Fitting a nanobody to PilZ

This site on the pilus assembly protein PilZ, from Chromatiales, poses a mixed chemical problem. Aromatic and other nonpolar side chains lie among lysines and loops with exposed backbone, so a binder has to cover greasy surface while giving polar groups partners in place of water. The binder here is a nanobody (VHH). Every structure and change in binding described comes from computer prediction, with nothing measured at the bench.

Target sequence: MAAGGGLGGGMIHHNIPDKDTLYKSYMPFVKNGGLFIPGHTHIPMGKEIFLTLTLMGSAERLAVASKVVWVTPQGAQSGKTAGIGVQFGRMDQGRTRKQIETYLAGALEKETPTYTM

Starting nanobody: QVQLVESGGGMVQPGGSLRLSCAASGFTVSEAFMSWVRRAPGKGPEWVSTINPNNGDTNYADSVKGRFTISRDNAKNTLYLQMNSLKPEDTALYYCAAYDPSYLSRHWGQGTQVTVSS

The two are predicted to dock like this:
């Protein structure tokens, strides 16, 4: 049986406290956009989850069906953060990606050769 | 330290082909999301294509699907973009990009210029 702390993979609530954390966690190179979320490593590749996001003191709450496309397991090498990367679902129609990119516009423009979408 | 060096750009006529290369050092291309991103004159960056390291799936922007093919050679630690049926709209500076979610790190090359004109 799985170890304790193994919650179901159906719903994840995640709060991103600041712009730097959002920038580092955002996965623009995934179709429809994606996000790295620390923890939840019991959820396997390909599993569908429902994600609710709270960003940086905003009253706005984003809700998006997503699929796990990356797992960094617990006990990974020093410097690695255990967690999952999720891809935002097609039914979101780019809403979550656009909201995140709006928050990140200034940060994206400062990195001239390293602009992200 | 990570480096990405693009090459293979140049001038071609509409309908032509080019193959871009991106030599990577400081990490293994099969362990990161590897992407091509382009920036046309006076425009912002546009995602072109990505390979997912975990399952090898490839994805393309609608504007290039069926004409461009992303691939990698793990023995050479190199990412490729085969571009066929090129159009003037494909004129851009093409960047190789890497994202490793485990380190929350992003890396970009300096770009290679592709110019499609008669």
């Amino acid at each position: 049986m799985a170890a304790g702390g193994g919650l179901g993979g159906g719903m994840i609530h995640h709060n991103i406290p600041d712009k730097d954390t959002l920038y580092k966690s955002y996965m623009p190179f995934v179709k429809n956009g994606g996000l790295f979320i620390p923890g939840h490593t019991h959820i396997p590749m390909g599993k569908e989850i429902f994600l609710t996001l709270t960003l940086m003191g905003s009253a706005e709450r984003l809700a998006v069906a997503s699929k796990v496309v990356w797992v960094t397991p617990q006990g990974a090498q020093s410097g690695k953060t255990a967690g999952i990367g999720v891809q935002f679902g097609r039914m979101d129609q780019g809403r979550t990606r656009k909201q995140i990119e709006t928050y990140l516009a200034g940060a994206l423009e400062k990195e001239t050769p390293t602009y992200t979408m | 330290q990570v480096q990405l060096v693009e090459s293979g750009g140049g001038m071609v006529q509409p309908g032509g082909s080019l193959r871009l290369s991106c030599a990577a050092s400081g990490f293994t291309v099969s362990e990161a999301f590897m992407s091509w991103v382009r920036r046309a004159p006076g425009k912002g960056p546009e995602w072109v294509s990505t390979i997912n390291p975990n399952n090898g799936d490839t994805n393309y922007a609608d504007s290039v699907k069926g004409r461009f093919t992303i691939s990698r050679d793990n023995a050479k630690n190199t990412l490729y973009l085969q571009m066929n049926s090129l159009k003037p709209e494909d004129t851009a500076l093409y960047y190789c990009a890497a994202y490793d979610p485990s380190y929350l790190s992003r890396h970009w090359g300096q770009g290679t210029q592709v110019t499609v004109s008669s």

Residues are numbered sequentially along each chain, without an antibody numbering scheme. At the start, all three binding loops (CDR1, CDR2 and CDR3) and part of the framework meet the target, around its F29, its W70 and its loop containing K80. Each trial makes one or more swaps in the parent, the best design so far, and is judged against it.

Trial 1. Swapping E to F at position 31, in CDR1, is predicted to leave binding about the same. The glutamate only grazes target W70, and so does the phenylalanine, while binder N54 loses its contact with W70. The position seems too peripheral for a ring to bury much surface, and the parent stays.

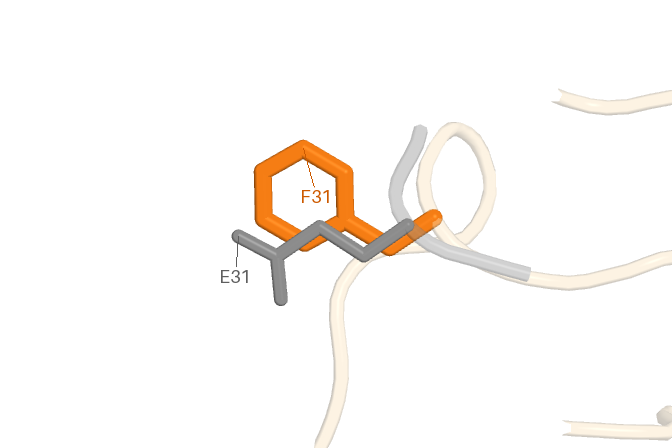
E to F at position 31, with the old side chain gray and the new one orange; target residues, blue in other close-ups, are too distant to appear. In every panel, a dashed line is a polar contact in that particular model; the description keeps to bonds found in a majority of the models.

Trial 2. T to F at position 50, in CDR2, makes little difference to predicted binding. The threonine lies against target F29 and hydrogen-bonds to its backbone. Phenylalanine gives up both interactions and meets target V30 instead, which may be a roughly even trade. The swap is not kept.

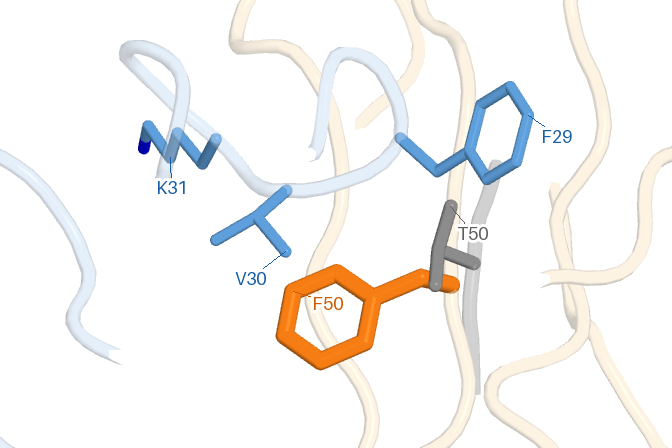
T to F at position 50, with target F29, V30 and K31.

Trial 3. With T to V at position 50, predicted binding is essentially unchanged. Valine has threonine's shape without its hydroxyl, so it still touches target F29 but cannot make the hydrogen bond. Nearby contacts reshuffle: binder F33 moves from target M27 to F29, binder W47 reaches target P28, and binder S35 and A97 leave F29. The hydrogen bond appears dispensable in this parent, which is retained.

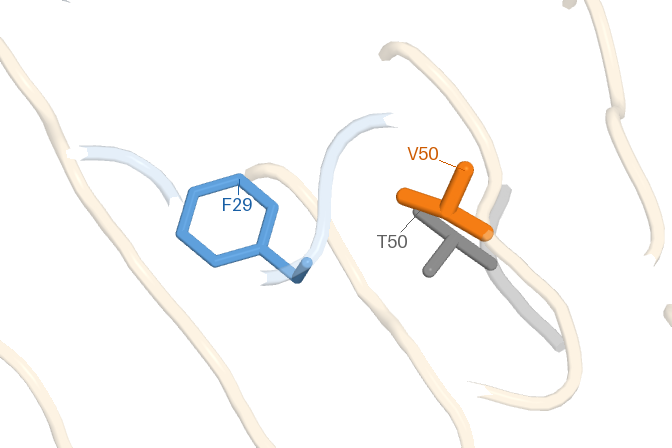
T to V at position 50, beside target F29.

Trial 4. R to F at position 106, in CDR3, is predicted to weaken binding. The arginine rests against target Y23 and P28 and donates hydrogen bonds to the backbone of target Y23 and Y26. A phenylalanine side chain cannot supply those bonds, a plausible cause, although the variant cannot be placed reliably enough to read its contacts. R106 stays.

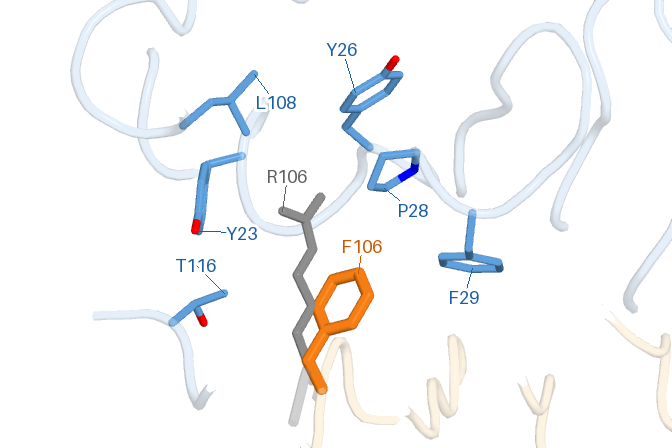
R to F at position 106, with target residues including Y23, Y26 and P28.

Trial 5. Changing S to Q at position 102, in CDR3, has no clear effect on predicted binding. Serine's hydrogen bond to target T72 gives way to one with target K80, and the longer glutamine also touches target W70. The backbone pairing with target T81 survives, and binder W108 gains a hydrogen bond to the backbone of target E111. Added contacts need not mean a better design, and the parent is unchanged.

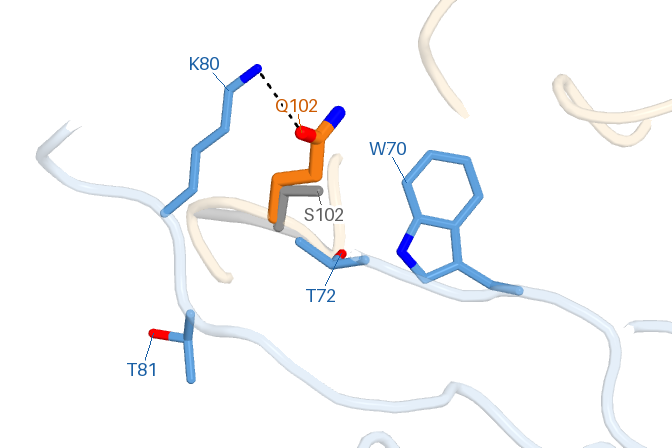
S to Q at position 102, among target W70, T72, K80 and T81.

Trial 6. L to F at position 104, in CDR3, is predicted to strengthen binding. The ring keeps leucine's contacts with target K24 and F36 and extends to T81. Elsewhere, binder D100 meets target W70, and binder W108 hydrogen-bonds to the backbone of target E111. A broader, flatter side chain probably fills this space more completely while preserving its nonpolar character. This design becomes the parent.

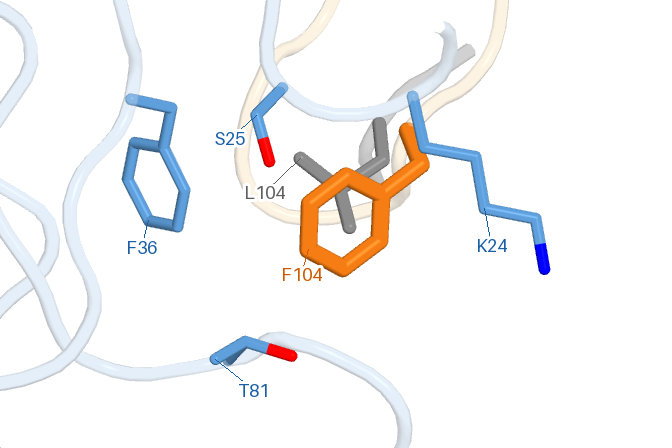
L to F at position 104, with target K24, S25, F36 and T81.

Trial 7. Weaker binding is predicted for F to R at position 33, in CDR1. The phenylalanine sits against a nonpolar cluster of target M27, V30 and W70, whereas arginine hydrogen-bonds to the backbone of target M117. The nanobody shifts on the target, and its S35, P45 and W47 lose contacts with target F29, T112 and K31, respectively. A charged group seems a poor replacement for a ring on this greasy patch, and F33 stays.

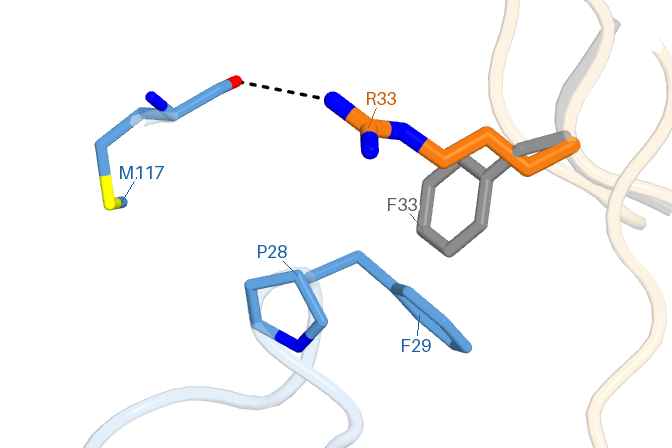
F to R at position 33, with the old binder overlaid on the new pose beside target P28, F29 and M117.

Trial 8. T to F at position 50, now in the parent carrying F104, is predicted to weaken binding. As in trial 2, the hydrogen bond to the backbone of target F29 is exchanged for contact with V30. This time binder F33 also loses V30, and binder P45 loses target T112. The two rings may compete for V30, though the contacts do not show why that would happen only in this parent. The swap is dropped.

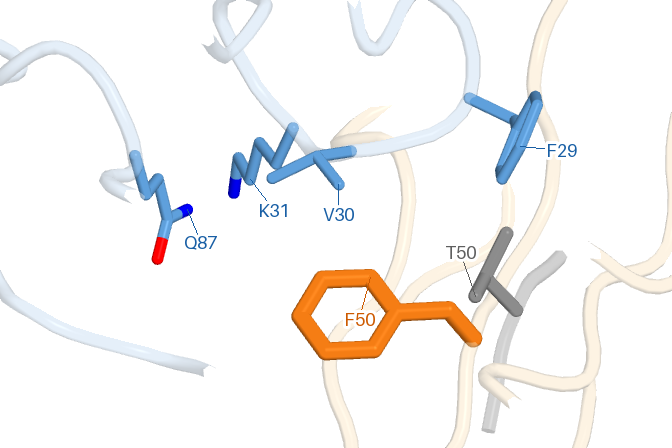
T to F at position 50, with target F29, V30, K31 and Q87.

Trial 9. The swap of R to H at position 106 is predicted to weaken binding. In this parent, arginine adds a hydrogen bond to the side chain of target Y23 and a salt bridge with target E111 to its earlier interactions. Histidine retains only contact with Y23 and the bond to the backbone of target Y26. Binder W108 also loses its bond to E111, although binder F33 gains target V69. Histidine probably lacks the reach and charge to substitute, so arginine remains.

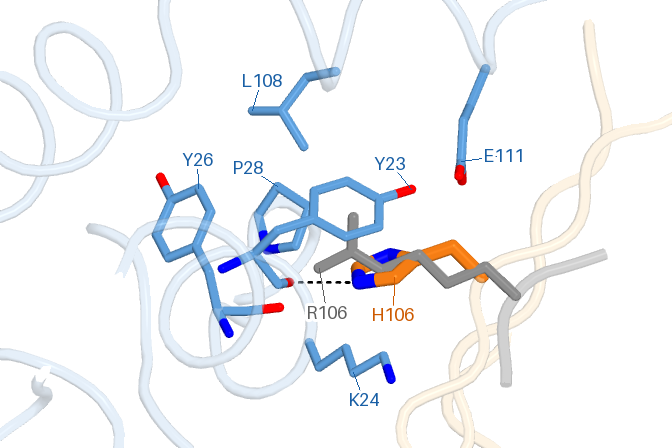
R to H at position 106, with target residues including Y23, Y26, P28 and E111.

Trial 10. Two CDR3 swaps, Y to E at position 99 and D to Y at position 100, are together predicted to weaken binding greatly. In the parent, Y99 covers target M27 and F29 and hydrogen-bonds to the backbone of target K24, while D100 touches target W70. The variant has no trustworthy modelled arrangement. Putting a carboxylate against nonpolar surface could be costly, but the effects of the two swaps cannot be separated. Neither is kept.

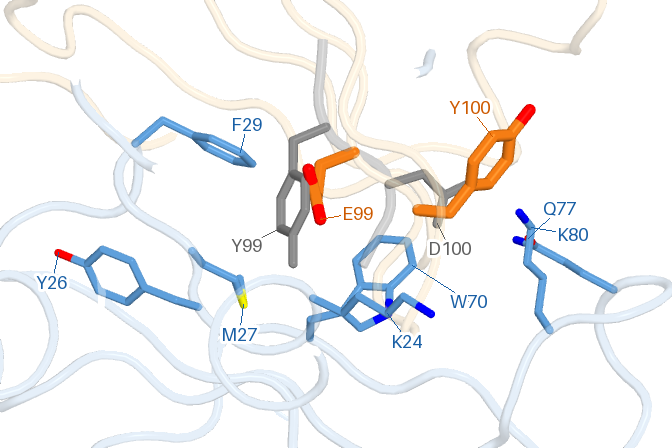
Y to E at position 99 and D to Y at position 100, with target residues including K24, M27, F29 and W70.

Trial 11. Pairing Y to F at position 103 with R to N at position 106, both in CDR3, is predicted to weaken binding. Without its hydroxyl, the ring at 103 still lies along target G79 and K80. The short asparagine, however, loses arginine's whole network and only brushes target F29, while binder W108 parts from target E111 and T112. Position 106 is the likelier cause, given trials 4 and 9, but this pair does not isolate it. Both swaps are discarded.

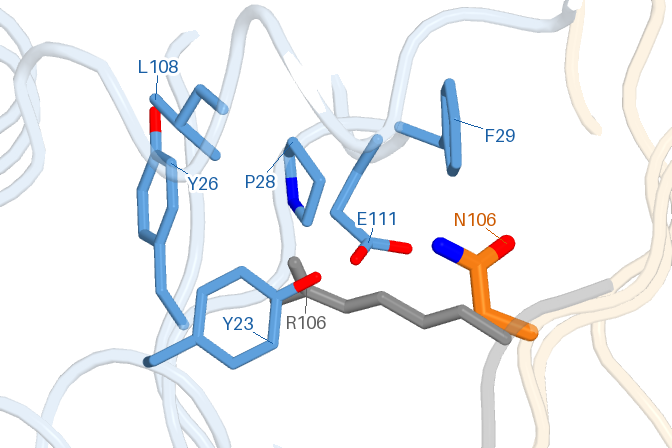
R to N at position 106, with target residues including Y23, Y26, F29 and E111.

Trial 12. S to Y at position 35, in CDR1, and N to E at position 59, in CDR2, are jointly predicted to strengthen binding. Tyrosine meets target F29, as serine does, but offers a larger surface. Glutamate keeps the contact with target K31 and adds hydrogen bonds to its backbone and to target Q87. Binder F33 meanwhile trades target M27 and V30 for F29. Aromatic packing, the new polar bonds or both could account for the gain, and both swaps enter the parent.

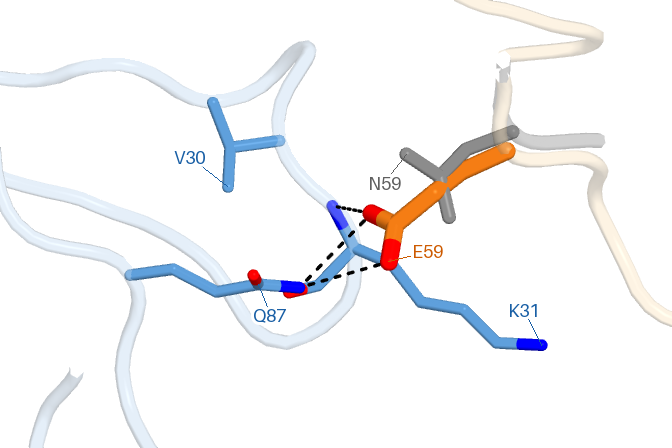
N to E at position 59, with target V30, K31 and Q87.

Trial 13. Combining F to H at position 33, in CDR1, with P to L at position 101, in CDR3, is predicted to weaken binding sharply. Histidine keeps the contacts with target F29 and W70 but is more polar. Leucine keeps W70 while exchanging target F36 for M27 and F29. In CDR2, binder N52 loses its hydrogen bond to the backbone of target V69, and binder N54 and N55 leave target M45. The disturbance thus seems to spread beyond the swapped residues, and either could contribute. The parent stands.

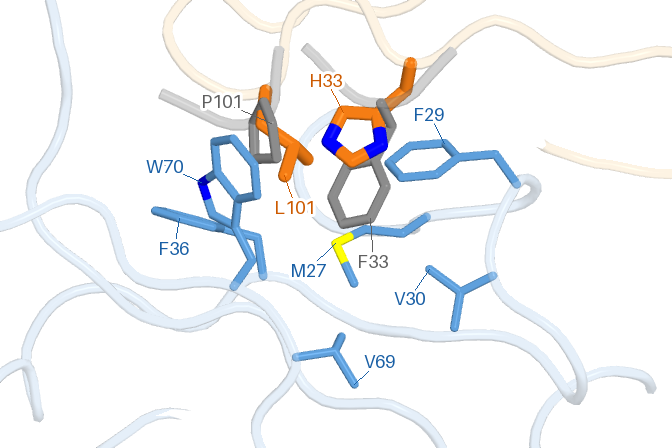
F to H at position 33 and P to L at position 101, with target residues including M27, F29, F36 and W70.

Trial 14. N to F at position 52, in CDR2, is predicted to strengthen binding greatly. Asparagine's hydrogen bond to the backbone of target V69 is replaced by a ring lying against target V30 and V69, and binder F33 regains target M27 and V30. Binder N54 and N55 lose target M45, and the backbone of binder Y60 loses a hydrogen bond to target K31. Burying the two valines beside another aromatic residue apparently outweighs those losses. F52 is carried forward.

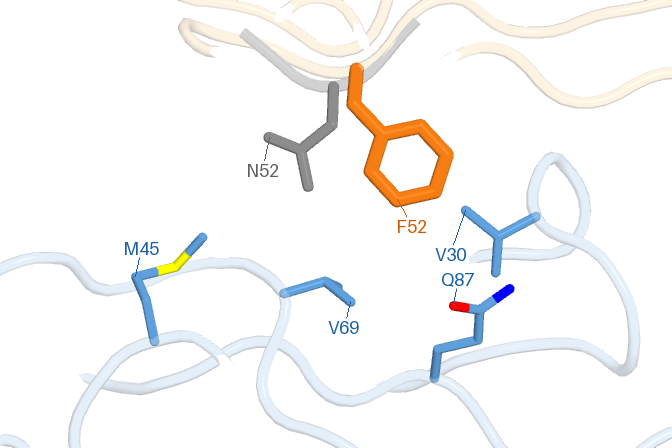
N to F at position 52, with target V30, M45, V69 and Q87.

Trial 15. On its own, P to L at position 101 is predicted to weaken binding. Leucine keeps proline's contacts with target F36 and W70 and adds M27. Its CDR3 neighbours give ground, however: Y99, S102 and F104 lose packing against target M27, T72 and S25, respectively. Compact, rigid proline may hold the loop in a shape that seats those residues, and it is retained.

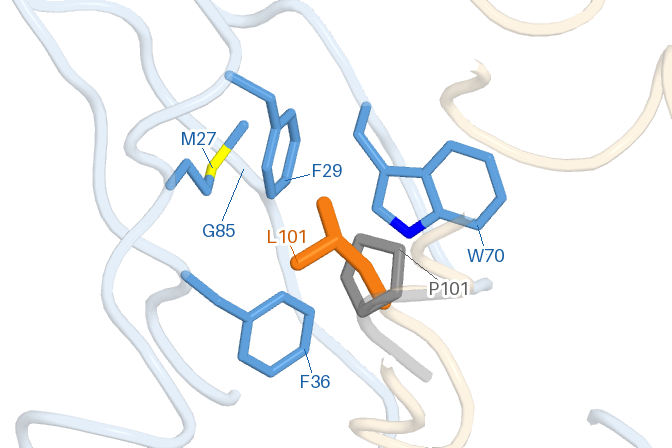
P to L at position 101, with target M27, F29, F36, W70 and G85.

Trial 16. After S to D at position 105, in CDR3, predicted binding is about level with the parent's. Neither side chain makes lasting contact with the target, which probably explains why the new charge is tolerated. The backbone of binder Y60 regains its hydrogen bond to target K31 without evident benefit, and the swap is not adopted.

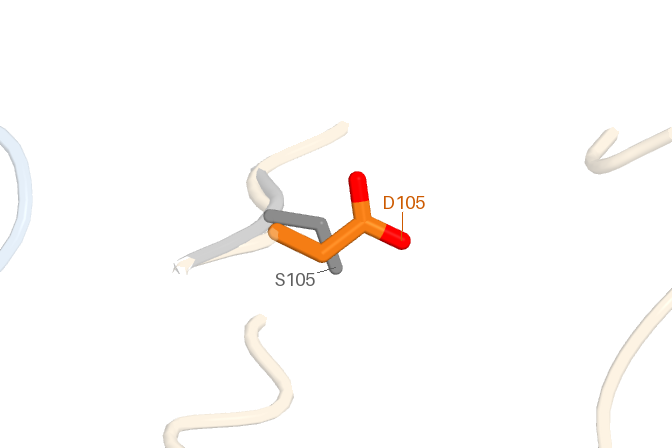
S to D at position 105, with no target residue near enough to be drawn.

The best design overall comes from trial 14 and is predicted to bind far more strongly than the start, with a confidently modelled interface. It carries S to Y at position 35, N to F at position 52, N to E at position 59 and L to F at position 104.

Final nanobody: QVQLVESGGGMVQPGGSLRLSCAASGFTVSEAFMYWVRRAPGKGPEWVSTIFPNNGDTEYADSVKGRFTISRDNAKNTLYLQMNSLKPEDTALYYCAAYDPSYFSRHWGQGTQVTVSS

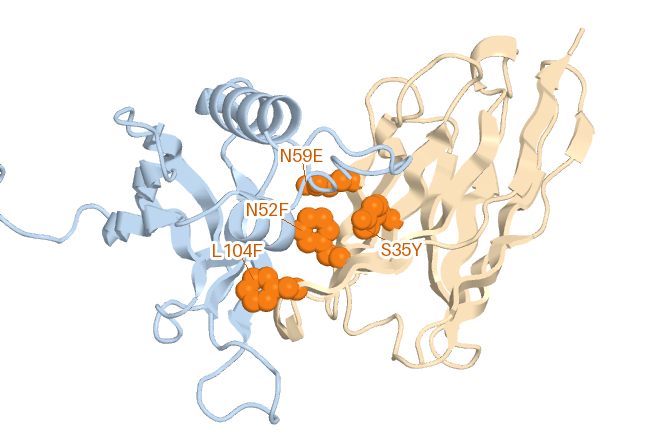
The whole final complex, with the target pale blue, the binder pale orange and the side chains that differ from the start as orange spheres.

For this target, the predictions favor aromatic cover over the nonpolar surface. Binder F33 and F52 together span target M27, F29, V30, V69 and W70, binder Y35 and Y99 meet target F29, and binder F104 fits against target K24, F36 and T81. Around these they favor polar side chains that reach exposed backbone: arginine at 106 for target Y23 and Y26, and glutamate at 59 for target K31, although E59 and Y35 are supported only as a pair. Proline suits position 101, next to the backbone pairing of binder S102 with target T81.

The predictions argue against arginine at 33, leucine at 101, shorter or uncharged replacements at 106, and glutamate at 99 combined with tyrosine at 100. The swaps tried at 31, 102 and 105 offer little, and position 50 is best left small, since a ring there is neutral at best. New rings are favored where they reach nonpolar target surface while leaving the neighbouring aromatic residues seated.